Designing a minibinder against Bacteroidales LolA

The binder covered a stretch of LolA's beta-strands, along with neighbouring loops, short helices and the C-terminal tail, a surface mixing hydrophobic patches with acidic side chains. This LolA, from Bacteroidales, is an outer membrane lipoprotein carrier protein.

Target sequence: MKRLYIILPLLLLSLPCTTNAENRATRLLDKIVAPIESGKGISLKFLLQQSDMENVEGSIDMLSDKFVLQVPDMITWFDGTTQWTYLKSSEEVNISIPEKDELLQTNPCLLLQSYKKAFDCKFIEKKGDVCELSLIPKQHSEITEIEIFVDEKQTALTHIAVIQKDGQKTDVDIIRYETNTNFPANHFVFQKGMYPHAEIIDLR

Starting binder, 74 residues: SSDERKKEAEALISDALRRLARVLERSDDDDDDDDVEEEAEEILSELYENLPPGYRFIGSPVISRIEAFLRRRR

Predicted complex (target, then binder):
Amino acid sequence: MKRLYIILPLLLLSLPCTTNAENRATRLLDKIVAPIESGKGISLKFLLQQSDMENVEGSIDMLSDKFVLQVPDMITWFDGTTQWTYLKSSEEVNISIPEKDELLQTNPCLLLQSYKKAFDCKFIEKKGDVCELSLIPKQHSEITEIEIFVDEKQTALTHIAVIQKDGQKTDVDIIRYETNTNFPANHFVFQKGMYPHAEIIDLR
Amino acid sequence: SSDERKKEAEALISDALRRLARVLERSDDDDDDDDVEEEAEEILSELYENLPPGYRFIGSPVISRIEAFLRRRR
């Protein structure tokens, strides 16, 4: 009798299922990711908030796994293989080839496209039209959680919070969200002609 | 002032980039040079100790590259 009572609840707990919260989260995120996966450009304007710093306005353009991130102090290009980071104050550009593990932690395009492999996703709540999702890394990572806020009606990102192990939180408010953006062929590479004074620091 | 802290953070990143470039060149010349690992760890430690927390996430290609270098040698 006591063994049967213990076994039956354990069997119910062990039923394999994707929870309704996990299913709802992944369905919503798949809609957000679909333009990137279909080879359509996305362009965002955002407001970045970090502890003890002034808010920073920036932009990111994304196409497939390529991106250009711009903030007042820095521009980063990634063409799918090579990353360039231009530091405006020192007029230096560093060149690197990020490893796969680095890309899964730092590349927003790859994070969005591979989120199911890297994160456990849960729907947290909906307030008005805005859904809150939680992404927890499956593997040990410098990131402990990503909070994603999506306007369900518009199918648009509204806010992202990245929480790191040291307790640092980076909040990203999405000011403008544009899909189906066309970019010039060389949009995602550093062009020396546009930055003729840049000193190149090769970290490859 | 906030402008001075920003300039100091940017100078720290620029200095770290140049030091890292030298570490990488030395490592290519001698795979058994343990001093390059010690220098890389020192650069990383100085960045974590002296960069304002807000700069660690945004502008850390140098941090990521140092961490990748140390991972490969372990």

All structures and outcomes here came from computation, and no affinity was measured. Each variant was compared with the reference, meaning the best design up to that point.

1. S14K, S64V and R65W replaced a serine hydrogen-bonded to target E92, a serine grazing target E102 and T106, and an arginine bonded to the backbone of target L203. The predicted effect on binding was severely detrimental. No reliable binding arrangement emerged. All three side chains grew bulkier, so crowding was plausible, but no single change could be blamed.

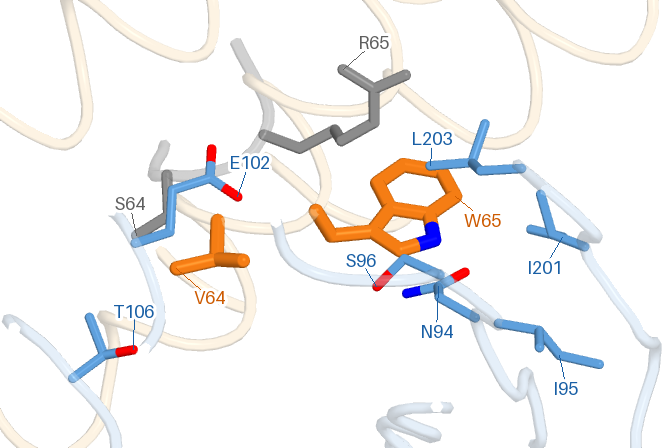
R65W and S64V near target E102, T106 and L203, with old side chains gray, new ones orange and target residues blue. Dashes in these pictures mark polar contacts in a single prediction; the discussion ignores those that don't recur across predictions.

2. L17F, R56Q and F57S changed a leucine resting on target N94 and two residues without lasting target contacts. This variant was classed as lowering predicted affinity. F17 reached target L87 and L203 as well, but binder Y55 left target M53 and binder R65 lost its backbone bond. The larger ring may have disturbed the fit, or the aromatic at 57 may have been missed.

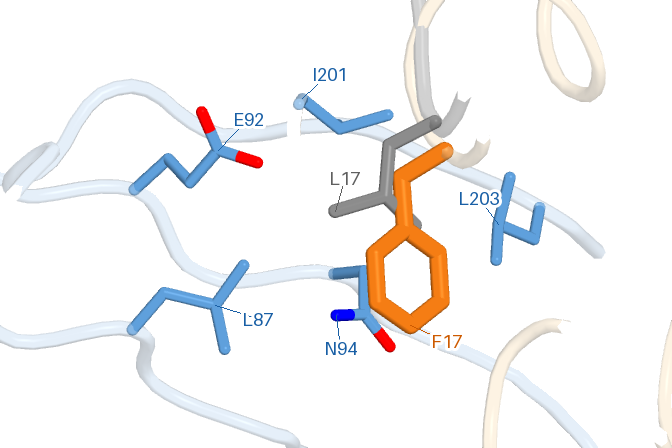
L17F beside target L87, N94 and L203.

3. F57Y added a hydroxyl to a helix 3 ring that had no persistent target contact. Once it was introduced, the modelled interaction strengthened. Y57 hydrogen-bonded to target D73, suggesting that the hydroxyl gave the ring a polar anchor. This variant became the reference.

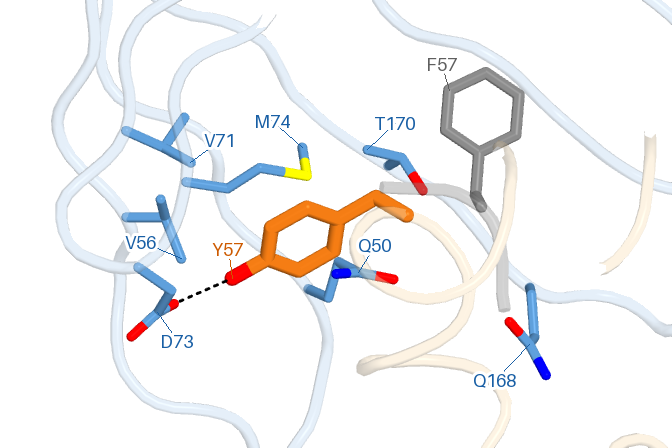
F57Y among target V56, V71, D73 and M74.

4. R65N shortened the arginine that lay against target L203 and bonded to its backbone. The result was a loss of predicted affinity. N65 still touched L203, but the hydrogen bond was gone. Asparagine probably lacked the reach, and it also gave up a positive charge on an acidic surface.

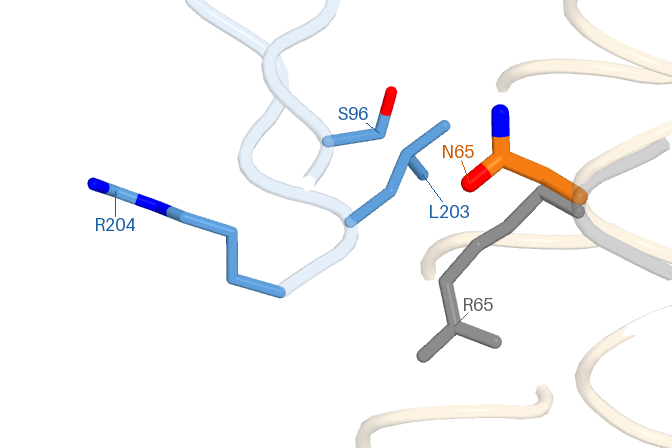
R65N beside target S96, L203 and R204.

5. L24I, D30G and R56E altered a leucine on target L203 and two residues with no regular partner. With these in place, the binder roughly matched the reference in predicted binding. I24 kept the L203 contact, as expected of a similar hydrophobic side chain, and E56 met target Y5. The changes were not kept.

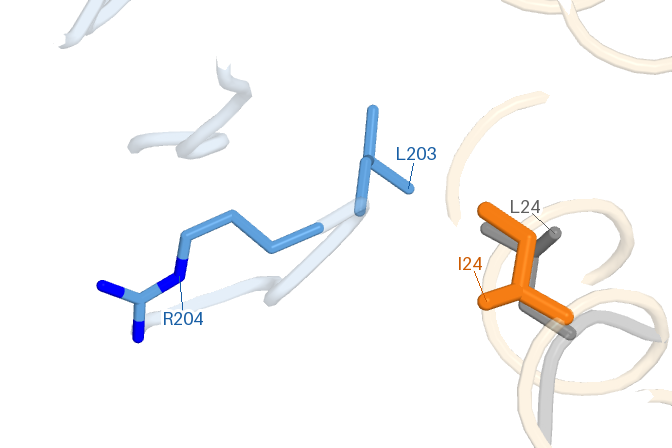
L24I next to target L203 and R204.

6. S14T added a methyl group to the serine bonded to target E92. Grafting it onto the reference loosened the predicted grip. T14 only brushed target S90 and E92, without the hydrogen bond. The branched side chain probably had too little room to position its hydroxyl.

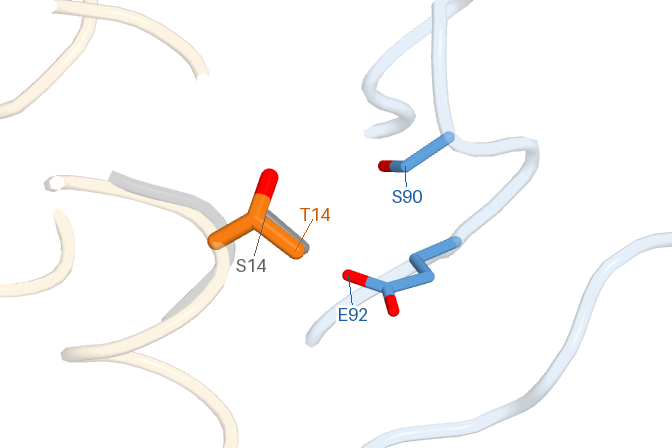
S14T beside target S90 and E92.

7. K6N, P53N and P61L replaced a lysine salt-bridged to target D73, a proline skimming target Q168 and a proline resting on target T85. The computed effect on binding was unfavorable. N6 had no stable partner, N53 grazed target M53, and L61 lay on target T106. Removing two prolines may have altered the start of helix 3, though the lost salt bridge could also have mattered.

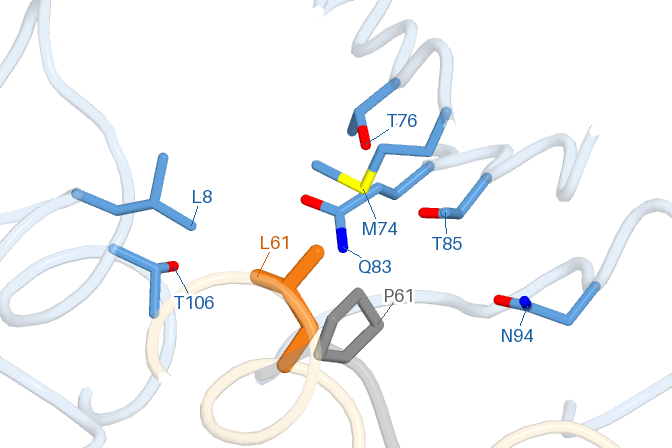
P61L among target Q83, T85 and T106.

8. K6F, L17K and R72N changed the lysine paired with target D73, the leucine on target N94 and the arginine paired with target E99. The variant was rated as sharply affinity-lowering in the prediction. It could not be placed on the target with confidence. Two salt bridges were removed and a charge was put into a partly hydrophobic patch, so several causes were possible.

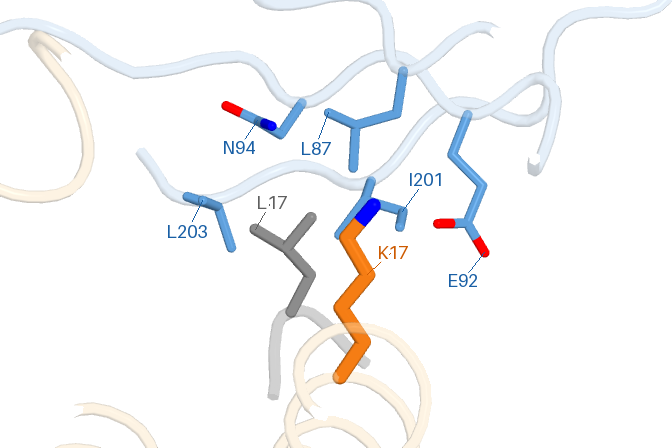
L17K laid onto the earlier design's pose, near target L87, N94 and L203.

9. S2T, E10F and S14N replaced serines bonded to target E54 and E92, and a glutamate close to the like charge of target D73. Once they were introduced, the predicted interaction weakened. T2 lost its bond, F10 lay on D73 and target L87, and N14 still bonded to E92. Removing the repulsion and keeping the E92 bond were apparently not enough, perhaps because positions 10 and 14 both gained bulk.

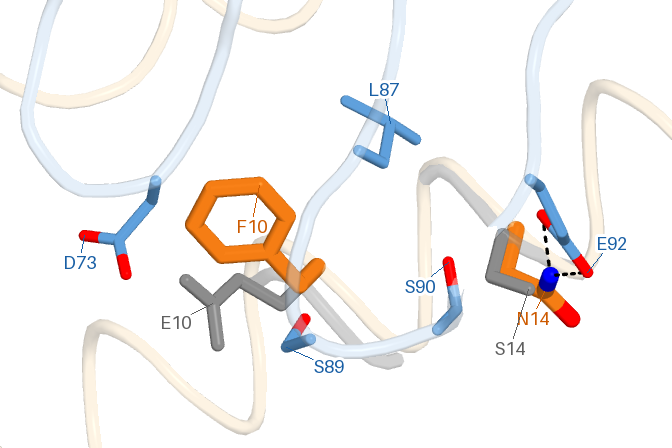
E10F and S14N near target D73, L87 and E92.

10. R18K swapped the arginine salt-bridged to target E92 for another cation. Predicted affinity stayed about level. K18 kept the bridge, suggesting that charge mattered more here than arginine's particular shape. The reference kept R18.

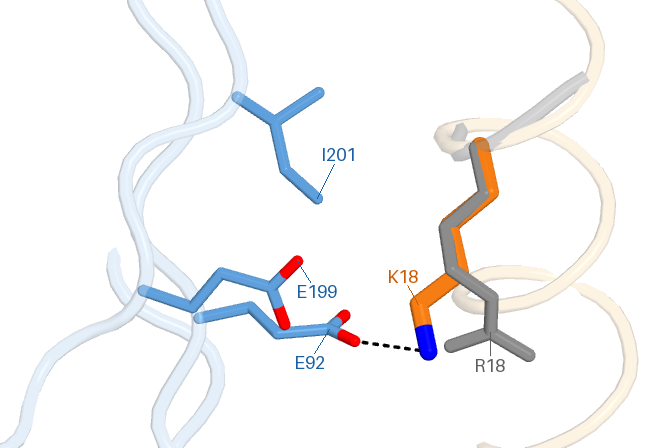
R18K near target E92, E199 and I201.

11. L17A, L24I and L70I changed the leucines on target N94 and L203, plus one with no consistent target contact. With these in place, the binder was predicted to outperform the reference. A17 sat lightly against N94 and its neighbours, I24 stayed on L203, and binder Y57 gained packing on target V56 and V71. A smaller residue at 17 may have let helix 1 settle better, although that change was not tested alone. All three were carried forward.

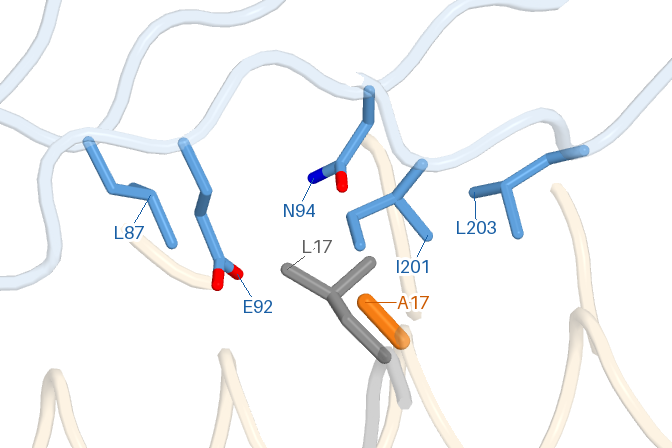
L17A facing target N94, I201 and L203.

12. E10D, S14A and R72L altered a glutamate bonded to target S89, the serine bonded to target E92 and the arginine paired with target E99. Grafting them onto the reference left its modelled grip essentially unchanged. D10 bonded to target S89 and S90, A14 made only glancing contacts, and L72 lay against E99. Either the two lost polar interactions were dispensable or D10 compensated. This suggested that small size at 14 could matter more than the hydroxyl. None was kept.

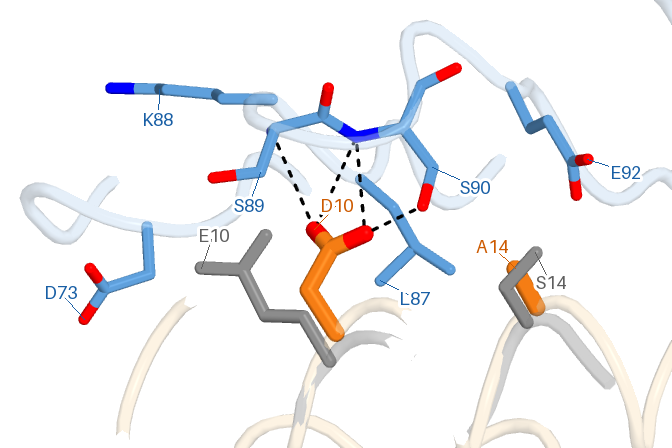
E10D and S14A near target S89, S90 and E92.

13. E10Q, S14F and Y57D replaced the residues bonded to target S89, E92 and D73, including the tyrosine packed on target V56 and V71. The predicted effect was detrimental. The binder shifted, with Q10 on target M74 and L87, F14 spread over the strands around L87, and D57 without a partner. Bulk at 14 could have displaced helix 1, while an aspartate seemed ill suited to a hydrophobic patch beside an acid.

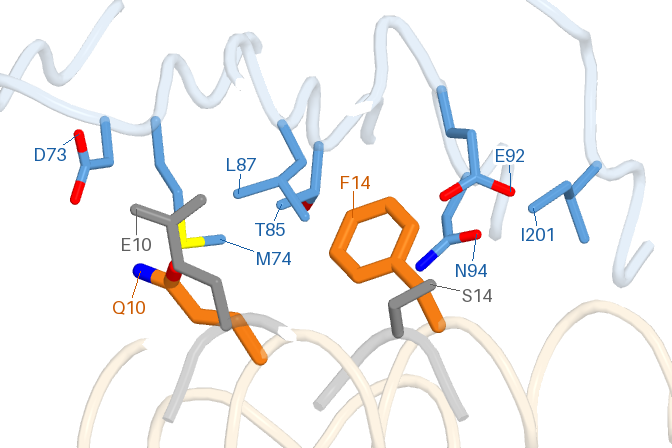
S14F and E10Q among target M74, T85, L87 and E92.

14. E10Q, A21Q and Y55H changed the glutamate at target S89, an alanine just reaching target I201 through L203, and the tyrosine on target M53. This variant was classed as reducing computed affinity. Q10 made backbone hydrogen bonds and Q21 packed on I201, but H55 lost contact. The new contacts may not have made up for losing aromatic packing on the methionine.

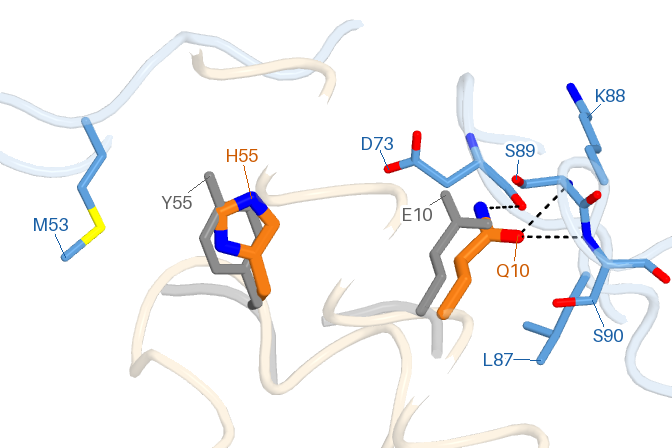
E10Q and Y55H with target M53, D73 and S89.

15. R65Y, A68K and R72K replaced an arginine engaging target E102 and L203, an alanine on E102 and the arginine paired with target E99. Once they were introduced, the modelled interaction weakened greatly. Y65 kept the L203 backbone bond but lost the E102 salt bridge, K68 lay on E99, and K72 kept its bridge. Lost charge at 65 or added bulk at 68 may have contributed, though the contacts did not explain so large a drop.

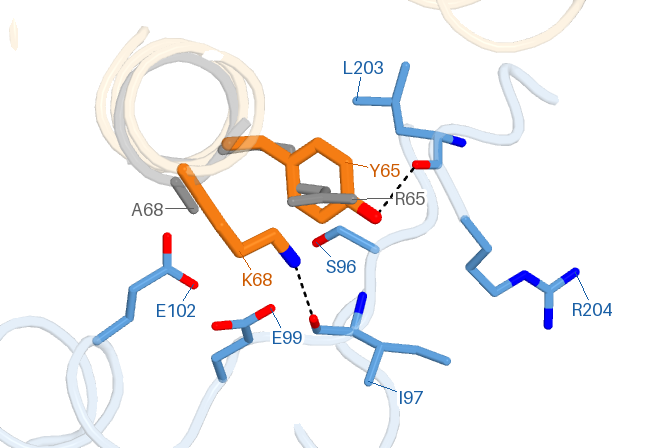
R65Y and A68K near target E99, E102 and L203.

16. I24V, P53R and R71H changed the isoleucine on target L203, a proline grazing target Q50 and Q168, and an arginine grazing target D101 and E102. The prediction was near parity. R53 gained a salt bridge to target D166 and a bond to Q168, while V24 and H71 made only faint contact. Gains and losses may have cancelled, and the reference stood.

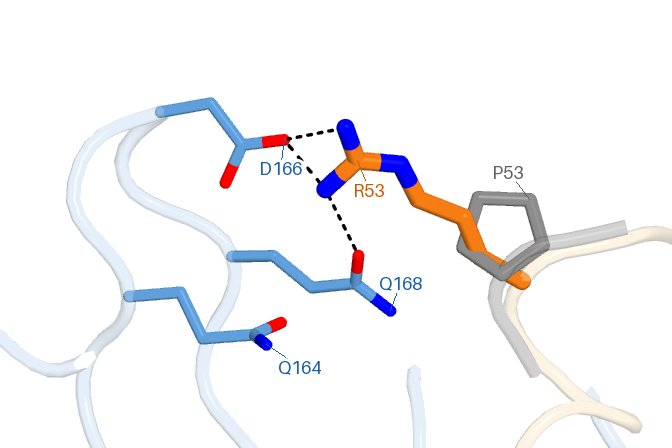
P53R beside target Q164, D166 and Q168.

17. K6I, E25R and S64A replaced the lysine paired with target D73, a glutamate with no settled contact and a serine bonded to target E102. With these in place, the binder beat the reference in predicted binding. I6 packed on target V56, R25 approached target D202, and A64 fitted against E102 and target Q105. Nonpolar packing and a more positive charge near the acidic tail may both have helped, but their shares were unresolved. All three joined the reference.

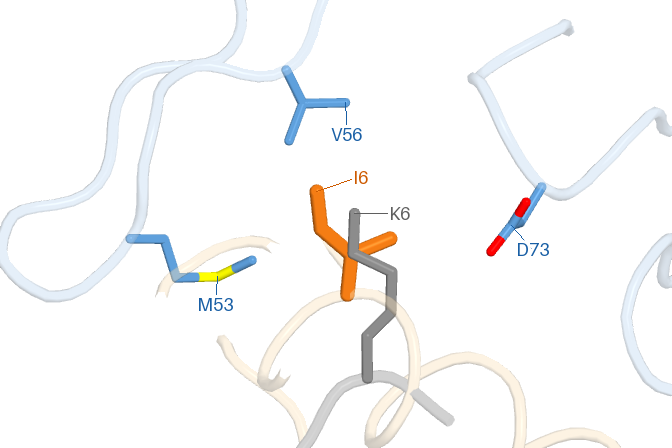
K6I near target M53, V56 and D73.

18. R5M, R18Q and A68V changed an arginine on target M53, the arginine bridging target E92 and E199, and the alanine on target E102. Grafting them onto the reference weakened its predicted hold. The binder moved, M5 lost contact, Q18 offered only a hydrogen bond to E92, and V68 lay on target E99. Since lysine had been tolerated at 18, the missing charge was a reasonable suspect, as was bulk at 68.

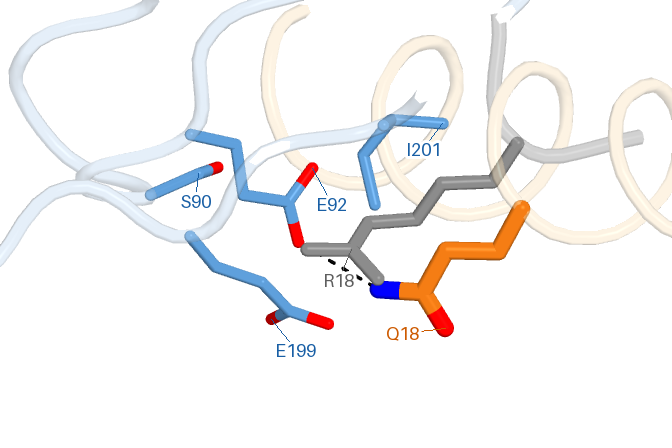
R18Q near target E92, E199 and I201.

The best design was variant 17, predicted to bind far better than the start and with a confidently modelled interface. It carried K6I, L17A, L24I, E25R, F57Y, S64A and L70I.

Final binder: SSDERIKEAEALISDAARRLARVIRRSDDDDDDDDVEEEAEEILSELYENLPPGYRYIGSPVIARIEAFIRRRR

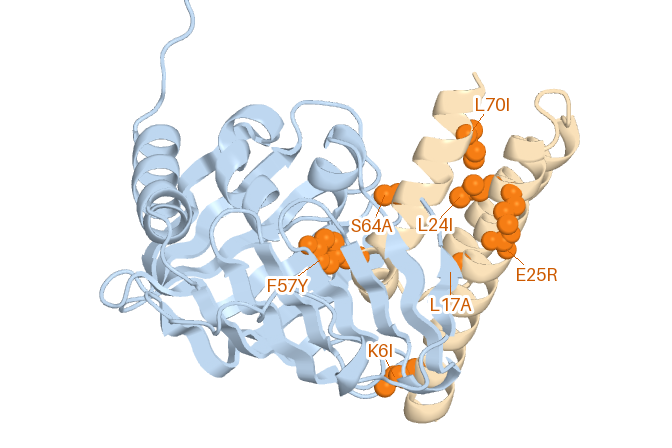
The whole final complex, with the target pale blue, the binder pale orange and side chains that differ from the start as orange spheres.

On helix 1, the predictions favored a cation at binder position 18 for target E92 and E199, an acid at 10 for the backbone around target S89, and small residues at 14 and 17. Aliphatic side chains suited 6, against target V56, and 20 and 24, against target L203.

On helix 3, they favored arginine at 65 for target E102 and L203, alanines at 64 and 68, and tyrosines at 55 and 57. In the final model, binder Y55 covered target M53 and M74, while binder Y57 had moved from target D73 to pack on target L69 and T106 and bond to the T106 backbone.

The predictions argued against bulk at 14, 17, 64 and 68, losing the charge at 18 or 65, and removing the rings at 55 or 57. Only F57Y, R65N, S14T and R18K were tested alone, so the other preferences remained inferences from combined changes and modelled contacts.